# Fitting a minibinder to DNA gyrase subunit A

The surface this binder covers is a mostly helical stretch of DNA gyrase subunit A from Tsukamurella, where leucines and isoleucines lie among arginines and acidic side chains. Structures and outcomes here are computed, not measured, and each verdict on binding rests on a prediction of the interface.

Target sequence: MTGRDPWITLEQQRARRDILVAIAEAMDHHRDVLEIMFAADDIDGAVAELQARYGWTAHQAAAVTDLQWRRLPRVERERITTALGDLTAEIARVEAEQHNLREL

Starting binder, 93 residues: SEEEEKERYKKKLQGIFKKIYDLSEKIQKNGSSEDIEELKYSIEDALEIAIESGNEKLAEKLEELLKAVENPDNYSFDLFLAVDEAYMEFVRQ

Predicted starting complex, target first:
């Protein structure tokens, strides 16, 4: 590994990207997500239904249920999609860099 | 030289950001007051380096991150987002 433990950081970045992906999908399907919430008896039931419908992990679905309403206005949604785009690009850059080092 | 000093600043910041990521995740699971203070120290260390190196955009993101840590009402996603935004600004350099 390089001197900054990029493998540990890369794994963290991938986990964080997965959270942002689920939140972005939830914002695109906000009416369905809200309907699931109102139909559930409790948070465990909501998480289970979100997982079944969207194929999310439990961690992703939990993050969706924890999303604050104040994050839904357009400017706030754009911050999230920008963060997702930037993180996705950085992960790709680091993966390419690690591949090039192995080719040495 | 200036290039050697710039590289030294980047090495320091990389290590500090690893600590920031680890602490922010620990705080979101089971945050103690000691962990929160250590996170603040780490952000302040990174901020000093950003100011000394003249990286104004990174300094702005680190100030936003410090505010997110100091506001206990918004630890969940606010801290998550602020950490990523600061790190993305750092790697842009």
């Amino acid at each position: 590994m390089t001197g900054r433990d990029p493998w540990i950081t890369l794994e963290q970045q991938r986990a964080r990207r997965d959270i942002l992906v689920a939140i972005a999908e939830a914002m695109d399907h906000h009416r369905d997500v809200l309907e699931i919430m109102f139909a559930a008896d409790d948070i465990d039931g909501a998480v289970a239904e979100l997982q079944a419908r969207y194929g999310w992990t439990a961690h992703q679905a939990a993050a969706v249920t924890d999303l604050q309403w104040r994050r839904l206005p357009r400017v706030e949604r754009e911050r999230i999609t920008t963060a997702l785009g930037d993180l996705t690009a950085e992960i790709a850059r680091v993966e390419a860099e690690q591949h090039n080092l192995r080719e040495l | 030289s200036e290039e050697e000093e710039k590289e030294r600043y980047k090495k320091k910041l990389q290590g500090i950001f690893k600590k920031i990521y680890d602490l922010s995740e620990k705080i979101q699971k089971n945050g103690s007051s000691e962990d929160i203070e250590e996170l603040k120290y780490s952000i302040e260390d990174a901020l000093e380096i950003a100011i000394e190196s003249g990286n104004e955009k990174l300094a702005e993101k680190l100030e936003e991150l410090l505010k997110a840590v100091e506001n206990p009402d918004n630890y969940s996603f606010d801290l998550f987002l602020a950490v990523d935004e600061a790190y993305m600004e750092f790697v842009r350099q």

The binder meets the target through helices 1 and 4. Each mutant is compared with the parent sequence, the best design up to that point, and its changes are carried forward only if it ranks better.

## 1. E25I

What happens when isoleucine replaces a glutamate in binder helix 1?

Result: The mutant ranks worse. E25 forms a salt bridge with target R16, whereas I25 rests against target Q12. Binder D84 also loses its bridge to R16, so the arginine is probably left short of charged partners.

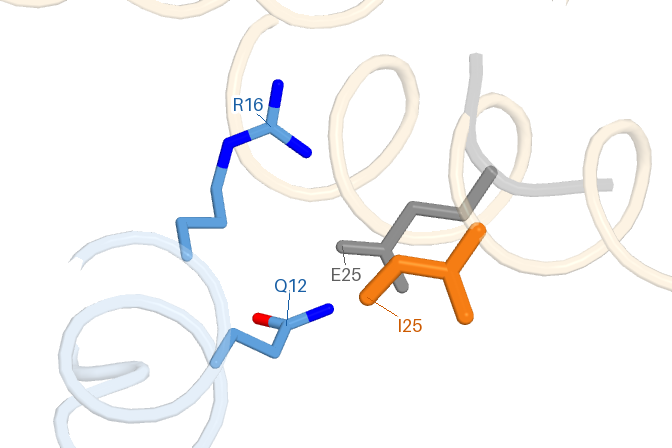
E25I near target Q12 and R16, with the old side chain gray, the new one orange and target residues blue. These views use one predicted model apiece and draw its polar contacts as dashes; only those that persist from model to model count as bonds in the text.

## 2. D78E

How does a longer acid fare in helix 4?

Result: The modelled interface deteriorates. D78 pairs with both R70 and R71 of the target; E78 keeps the R71 bridge and touches Q68, but loses R70. The shorter acid seems better placed between the arginines, although contacts also shift elsewhere.

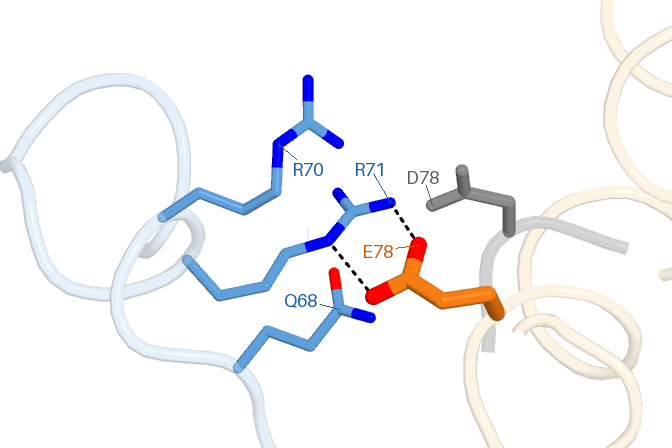
D78E with target Q68, R70 and R71.

## 3. K10Y

What does an aromatic ring do early in helix 1?

Result: The change is computed to be unfavorable. K10 has no lasting contact with the target, while Y10 lies against target R4, and binder Q14, F17 and Y21 gain contacts with target D5 or W7. These additions do not explain the decline.

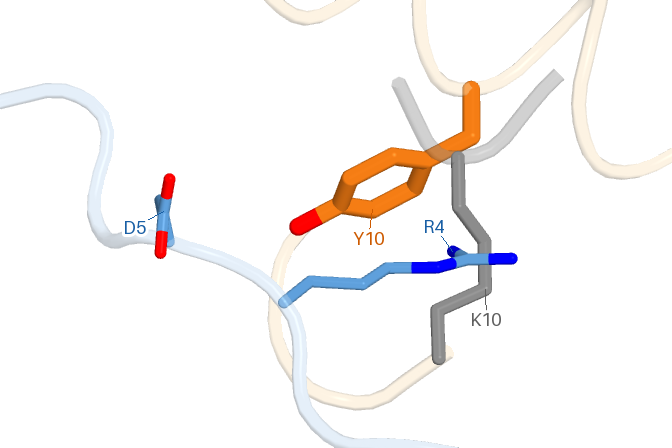
K10Y with target R4 and D5.

## 4. E85Q

What follows when an acid in helix 4 becomes an amide?

Result: The modelled interaction gets weaker. E85 forms a salt bridge with target R79, which neutral Q85 only grazes, and binder L81 loses its hold on R79 too. The two side chains are similar in shape, so the charge is probably what counts.

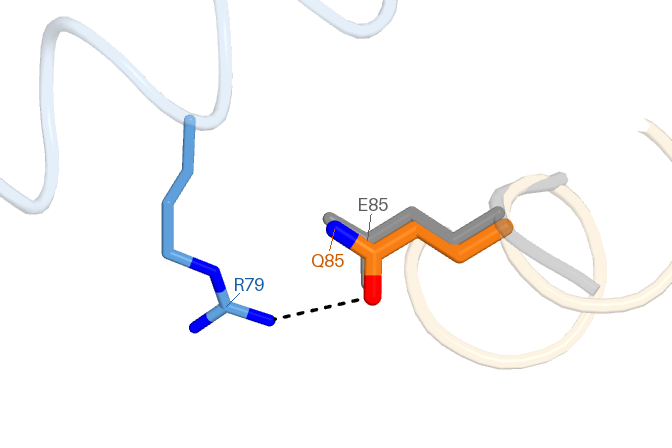
E85Q beside target R79.

## 5. F80T+D84E

How do a smaller residue and a longer acid fare together in helix 4?

Result: The pair is predicted to destabilize the complex. F80 nestles against target R16, I19 and L20, with a backbone hydrogen bond to R16; T80 reaches only I19. E84 keeps the salt bridge to R16 and adds contact with target L87. Losing the ring is a plausible cause, but the changes are not separated here.

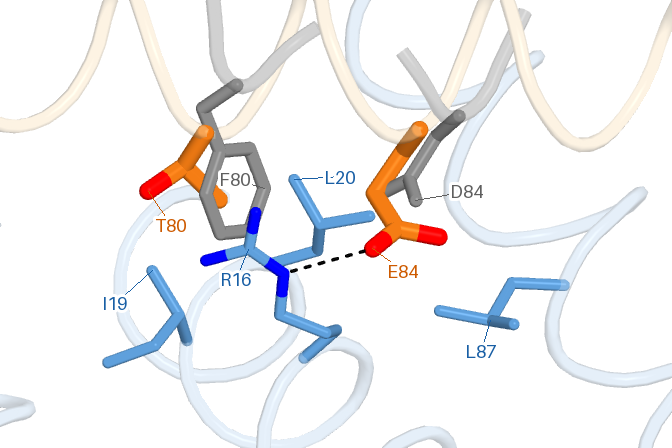
F80T+D84E with target R16, I19, L20 and L87.

## 6. E25L

How does leucine do at binder position 25?

Result: This mutant ranks worse than the parent sequence. The salt bridge to target R16 disappears, and L25 merely brushes Q12 and R16. As with isoleucine, a hydrocarbon side chain appears to be a poor partner for this polar spot.

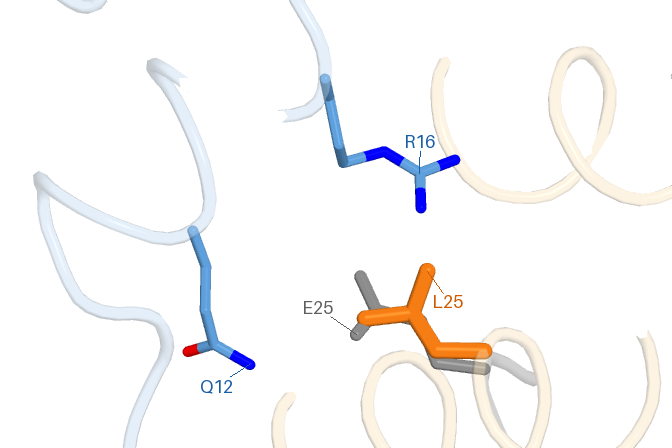
E25L with target Q12 and R16.

## 7. F80M

What if flexible methionine takes the place of this helix 4 phenylalanine?

Result: The modelled interface deteriorates. M80 makes only glancing contact with target R16 and gives up I19 and L20. Being hydrophobic is apparently not enough; the broad, rigid ring seems to fit this patch better.

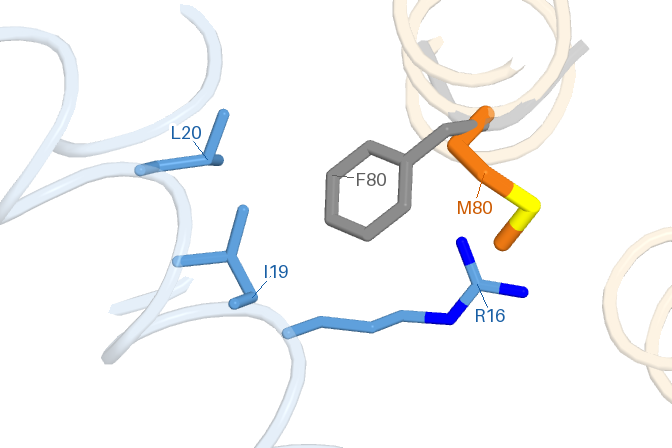
F80M with target R16, I19 and L20.

## 8. F77W+M88Y

What do two bulkier side chains bring to helix 4?

Result: Together they are computed to be unfavorable. F77 sits among target L20, I23, R71 and I80. W77 keeps I23 but moves toward I19, A63 and L67, hydrogen bonding to the A63 backbone. Y88 touches target D86, L87 and E90, as M88 does. Tryptophan may be too large for the original niche, though either change could be responsible.

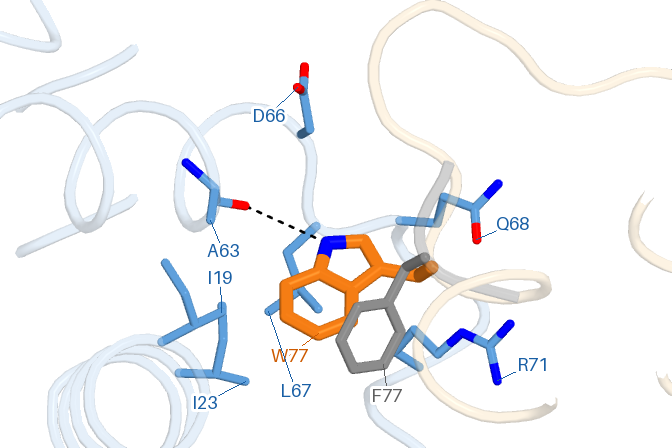
F77W with target I19, I23, A63, D66, L67, Q68 and R71.

## 9. E25D+V91R

What comes of a shorter acid in helix 1 and an arginine late in helix 4?

Result: The modelled interaction gets stronger, and this mutant becomes the parent sequence. D25 preserves the salt bridge to target R16 and adds a hydrogen bond to Q12. V91 simply leans on target E90, while R91 also pairs with its charge. Both changes suit their surroundings, so neither can take sole credit.

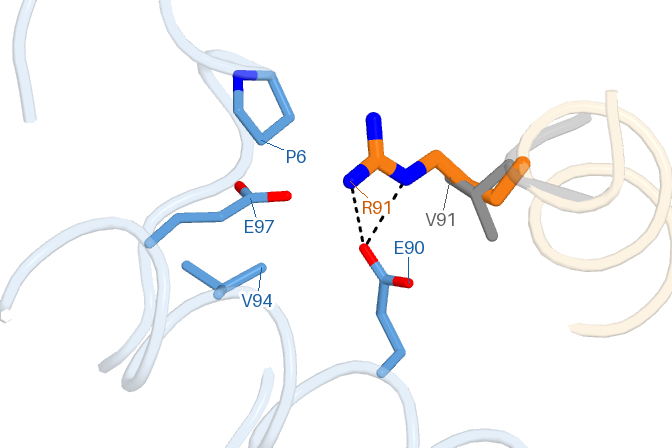
V91R with target P6, E90, V94 and E97.

## 10. M88R

How does another arginine fare in helix 4?

Result: The change is predicted to destabilize the complex. R88 touches the same target residues as M88, namely D86, L87 and E90, without forming a salt bridge to either acid. Binder D84 loses its bridge to target R16, and binder R91 no longer lies against E90. The added charge may disturb these neighbors.

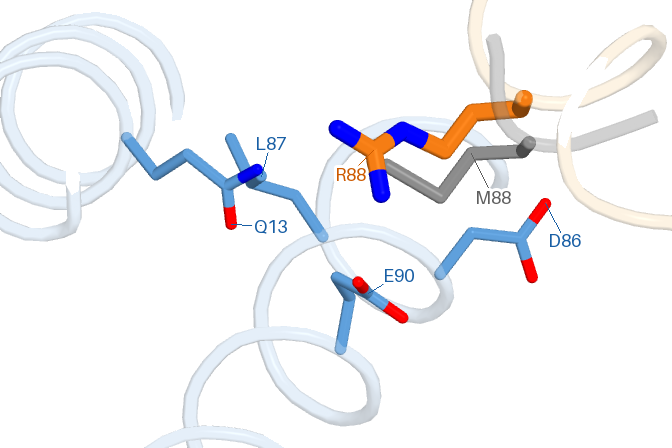
M88R with target Q13, D86, L87 and E90.

## 11. Y75K

What happens when lysine replaces tyrosine in the loop before helix 4?

Result: The mutant ranks better, so K75 is carried forward. Neither side chain makes persistent contact with the target. Binder R91 gains contact with target W7, but that is far from the change, and the contacts offer no clear explanation.

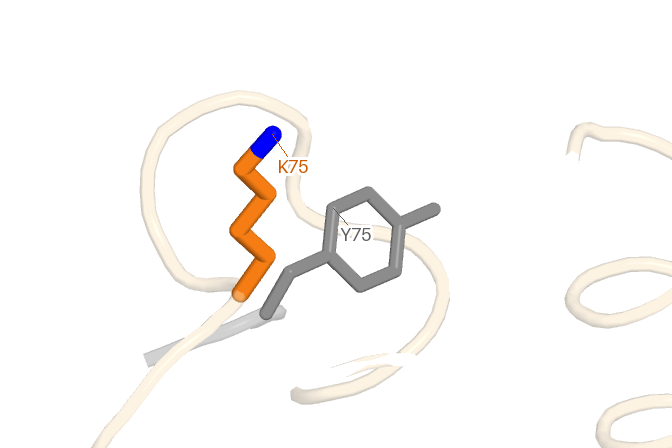
Y75K, with no target residue close enough to draw.

## 12. K19R+R92A

What if helix 1 gains an arginine while helix 4 loses one?

Result: The ranking is essentially unchanged, and the parent sequence stays. Binder position 19 remains clear of the target with either residue. A92 gives up the salt bridge that R92 makes with target D86, suggesting that this bridge is dispensable, unless K19R compensates.

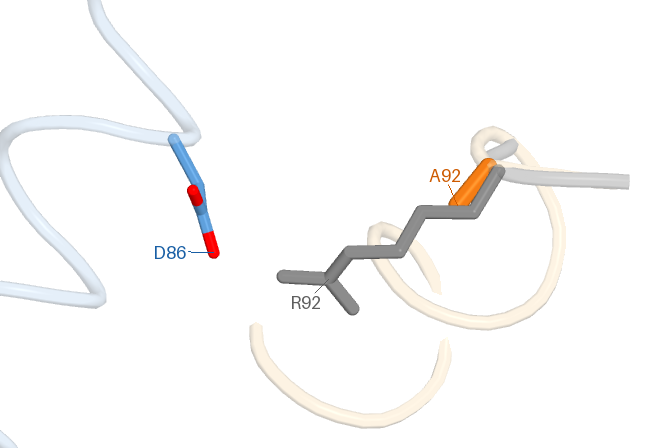
R92A near target D86.

## 13. K18E

What does a charge reversal do in helix 1?

Result: The modelled interaction gets weaker. In the current parent sequence, K18 lies along target P6 and W7 and hydrogen bonds to Q12. E18 only skims target R4 and T9, and binder Q14 loses contact with W7. Lysine's long chain and hydrogen-bond donor probably help hold this target loop.

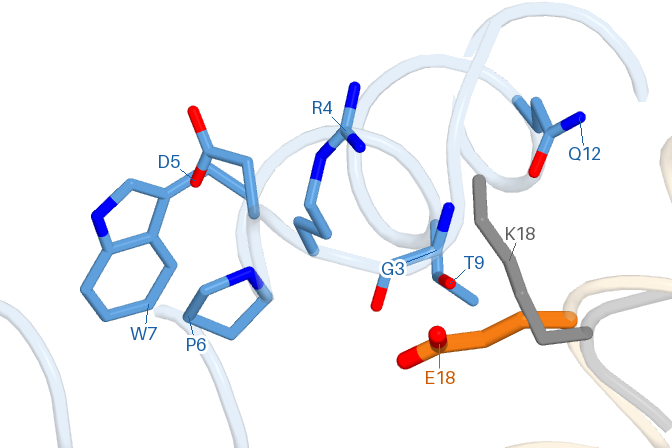
K18E with target G3, R4, D5, P6, W7, T9 and Q12.

## 14. D84T

How does threonine compare with aspartate in the middle of helix 4?

Result: The change is predicted to stabilize the complex and joins the parent sequence. A hydrogen bond to target R16 replaces the salt bridge, while binder K18 gains contact with target I8, and binder Y21 hydrogen bonds to target Q13. With binder D25 available to pair with R16, a neutral polar residue may be enough here, and threonine's methyl group may suit the target leucines nearby.

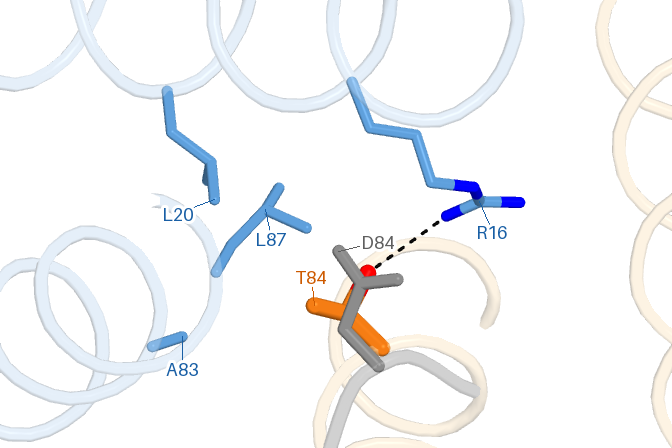
D84T with target R16, L20, A83 and L87.

## 15. L81W

What happens when a helix 4 leucine grows into tryptophan?

Result: The mutant ranks worse. L81 touches target R79, while W81 spreads across L20, R71, R79, I80 and A83. However, binder Y21 and E85 lose close contact with target Q13 and R79 respectively, and binder K61 and R91 approach the like charges of target R79 and R93. The large ring may shift the binder into a less suitable position.

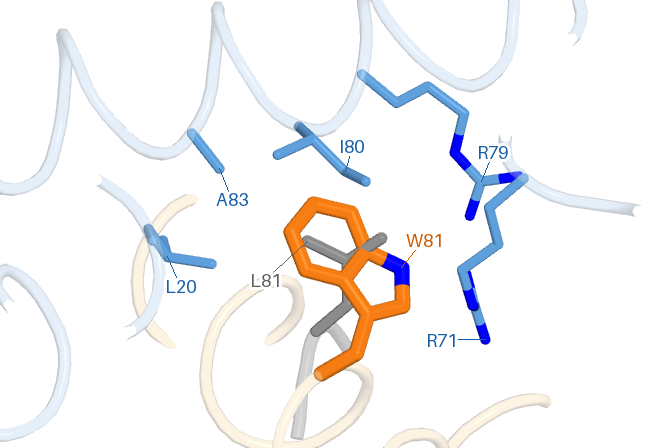
L81W with target L20, R71, R79, I80 and A83.

## 16. A68V

What does a branched side chain do in helix 3?

Result: The modelled interface holds about steady, and the change is not kept. Neither A68 nor V68 engages the target consistently, which fits the neutral outcome.

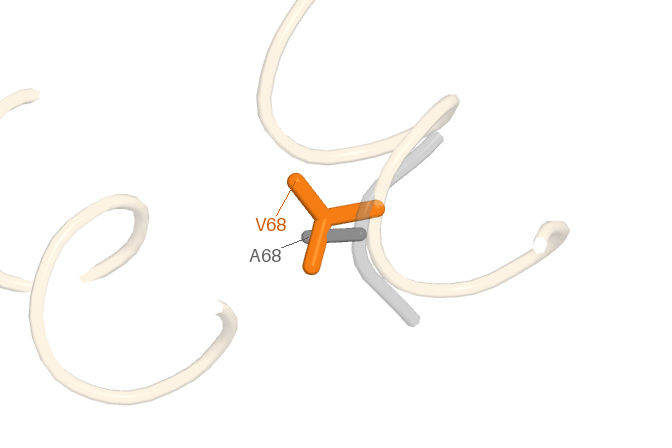
A68V, with no target residue near enough to show.

## What this target wants from a binder

The best design is mutant 14, carrying E25D+Y75K+D84T+V91R. It ranks far better than the start, and its interface is predicted with confidence.

Final binder: SEEEEKERYKKKLQGIFKKIYDLSDKIQKNGSSEDIEELKYSIEDALEIAIESGNEKLAEKLEELLKAVENPDNKSFDLFLAVTEAYMEFRRQ

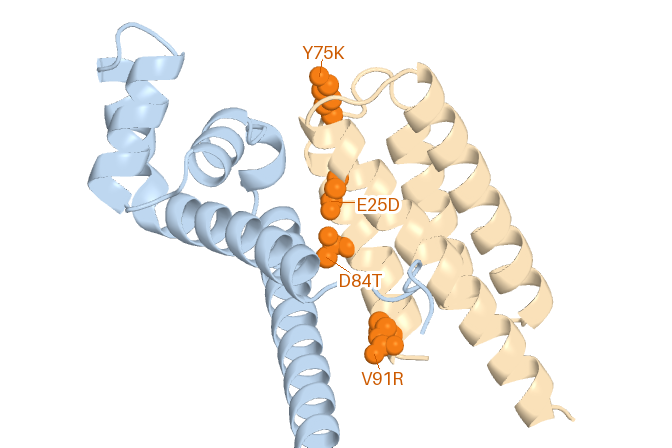
The final complex, with the target pale blue, the binder pale orange and side chains that differ from the start as orange spheres.

The predictions favor a hydrophobic center on helix 4. Binder F80 covers target R16, I19 and L20, and binder F77 fits among target L20, I23, L67, R71 and I80, though position 77 is varied only alongside another change. Leucine at binder position 81 and methionine at 88 are preferred to the bulkier or charged replacements tried.

Around this center, they favor acids facing target arginines: binder D25 for R16, D78 for R70 and R71, and E85 for R79. Binder position 84 does better with neutral threonine. Binder K18 suits target P6, I8 and Q12, and binder R91, introduced together with D25, pairs with target E90. Lysine at binder position 75 is favored for reasons the contacts leave open.

The modelling argues against hydrophobic residues at binder position 25, a longer acid at 78, removing the ring at 80 or the charge at 85, and reversing the charge at 18. As K10Y and L81W show, touching more of the target does not by itself improve predicted binding.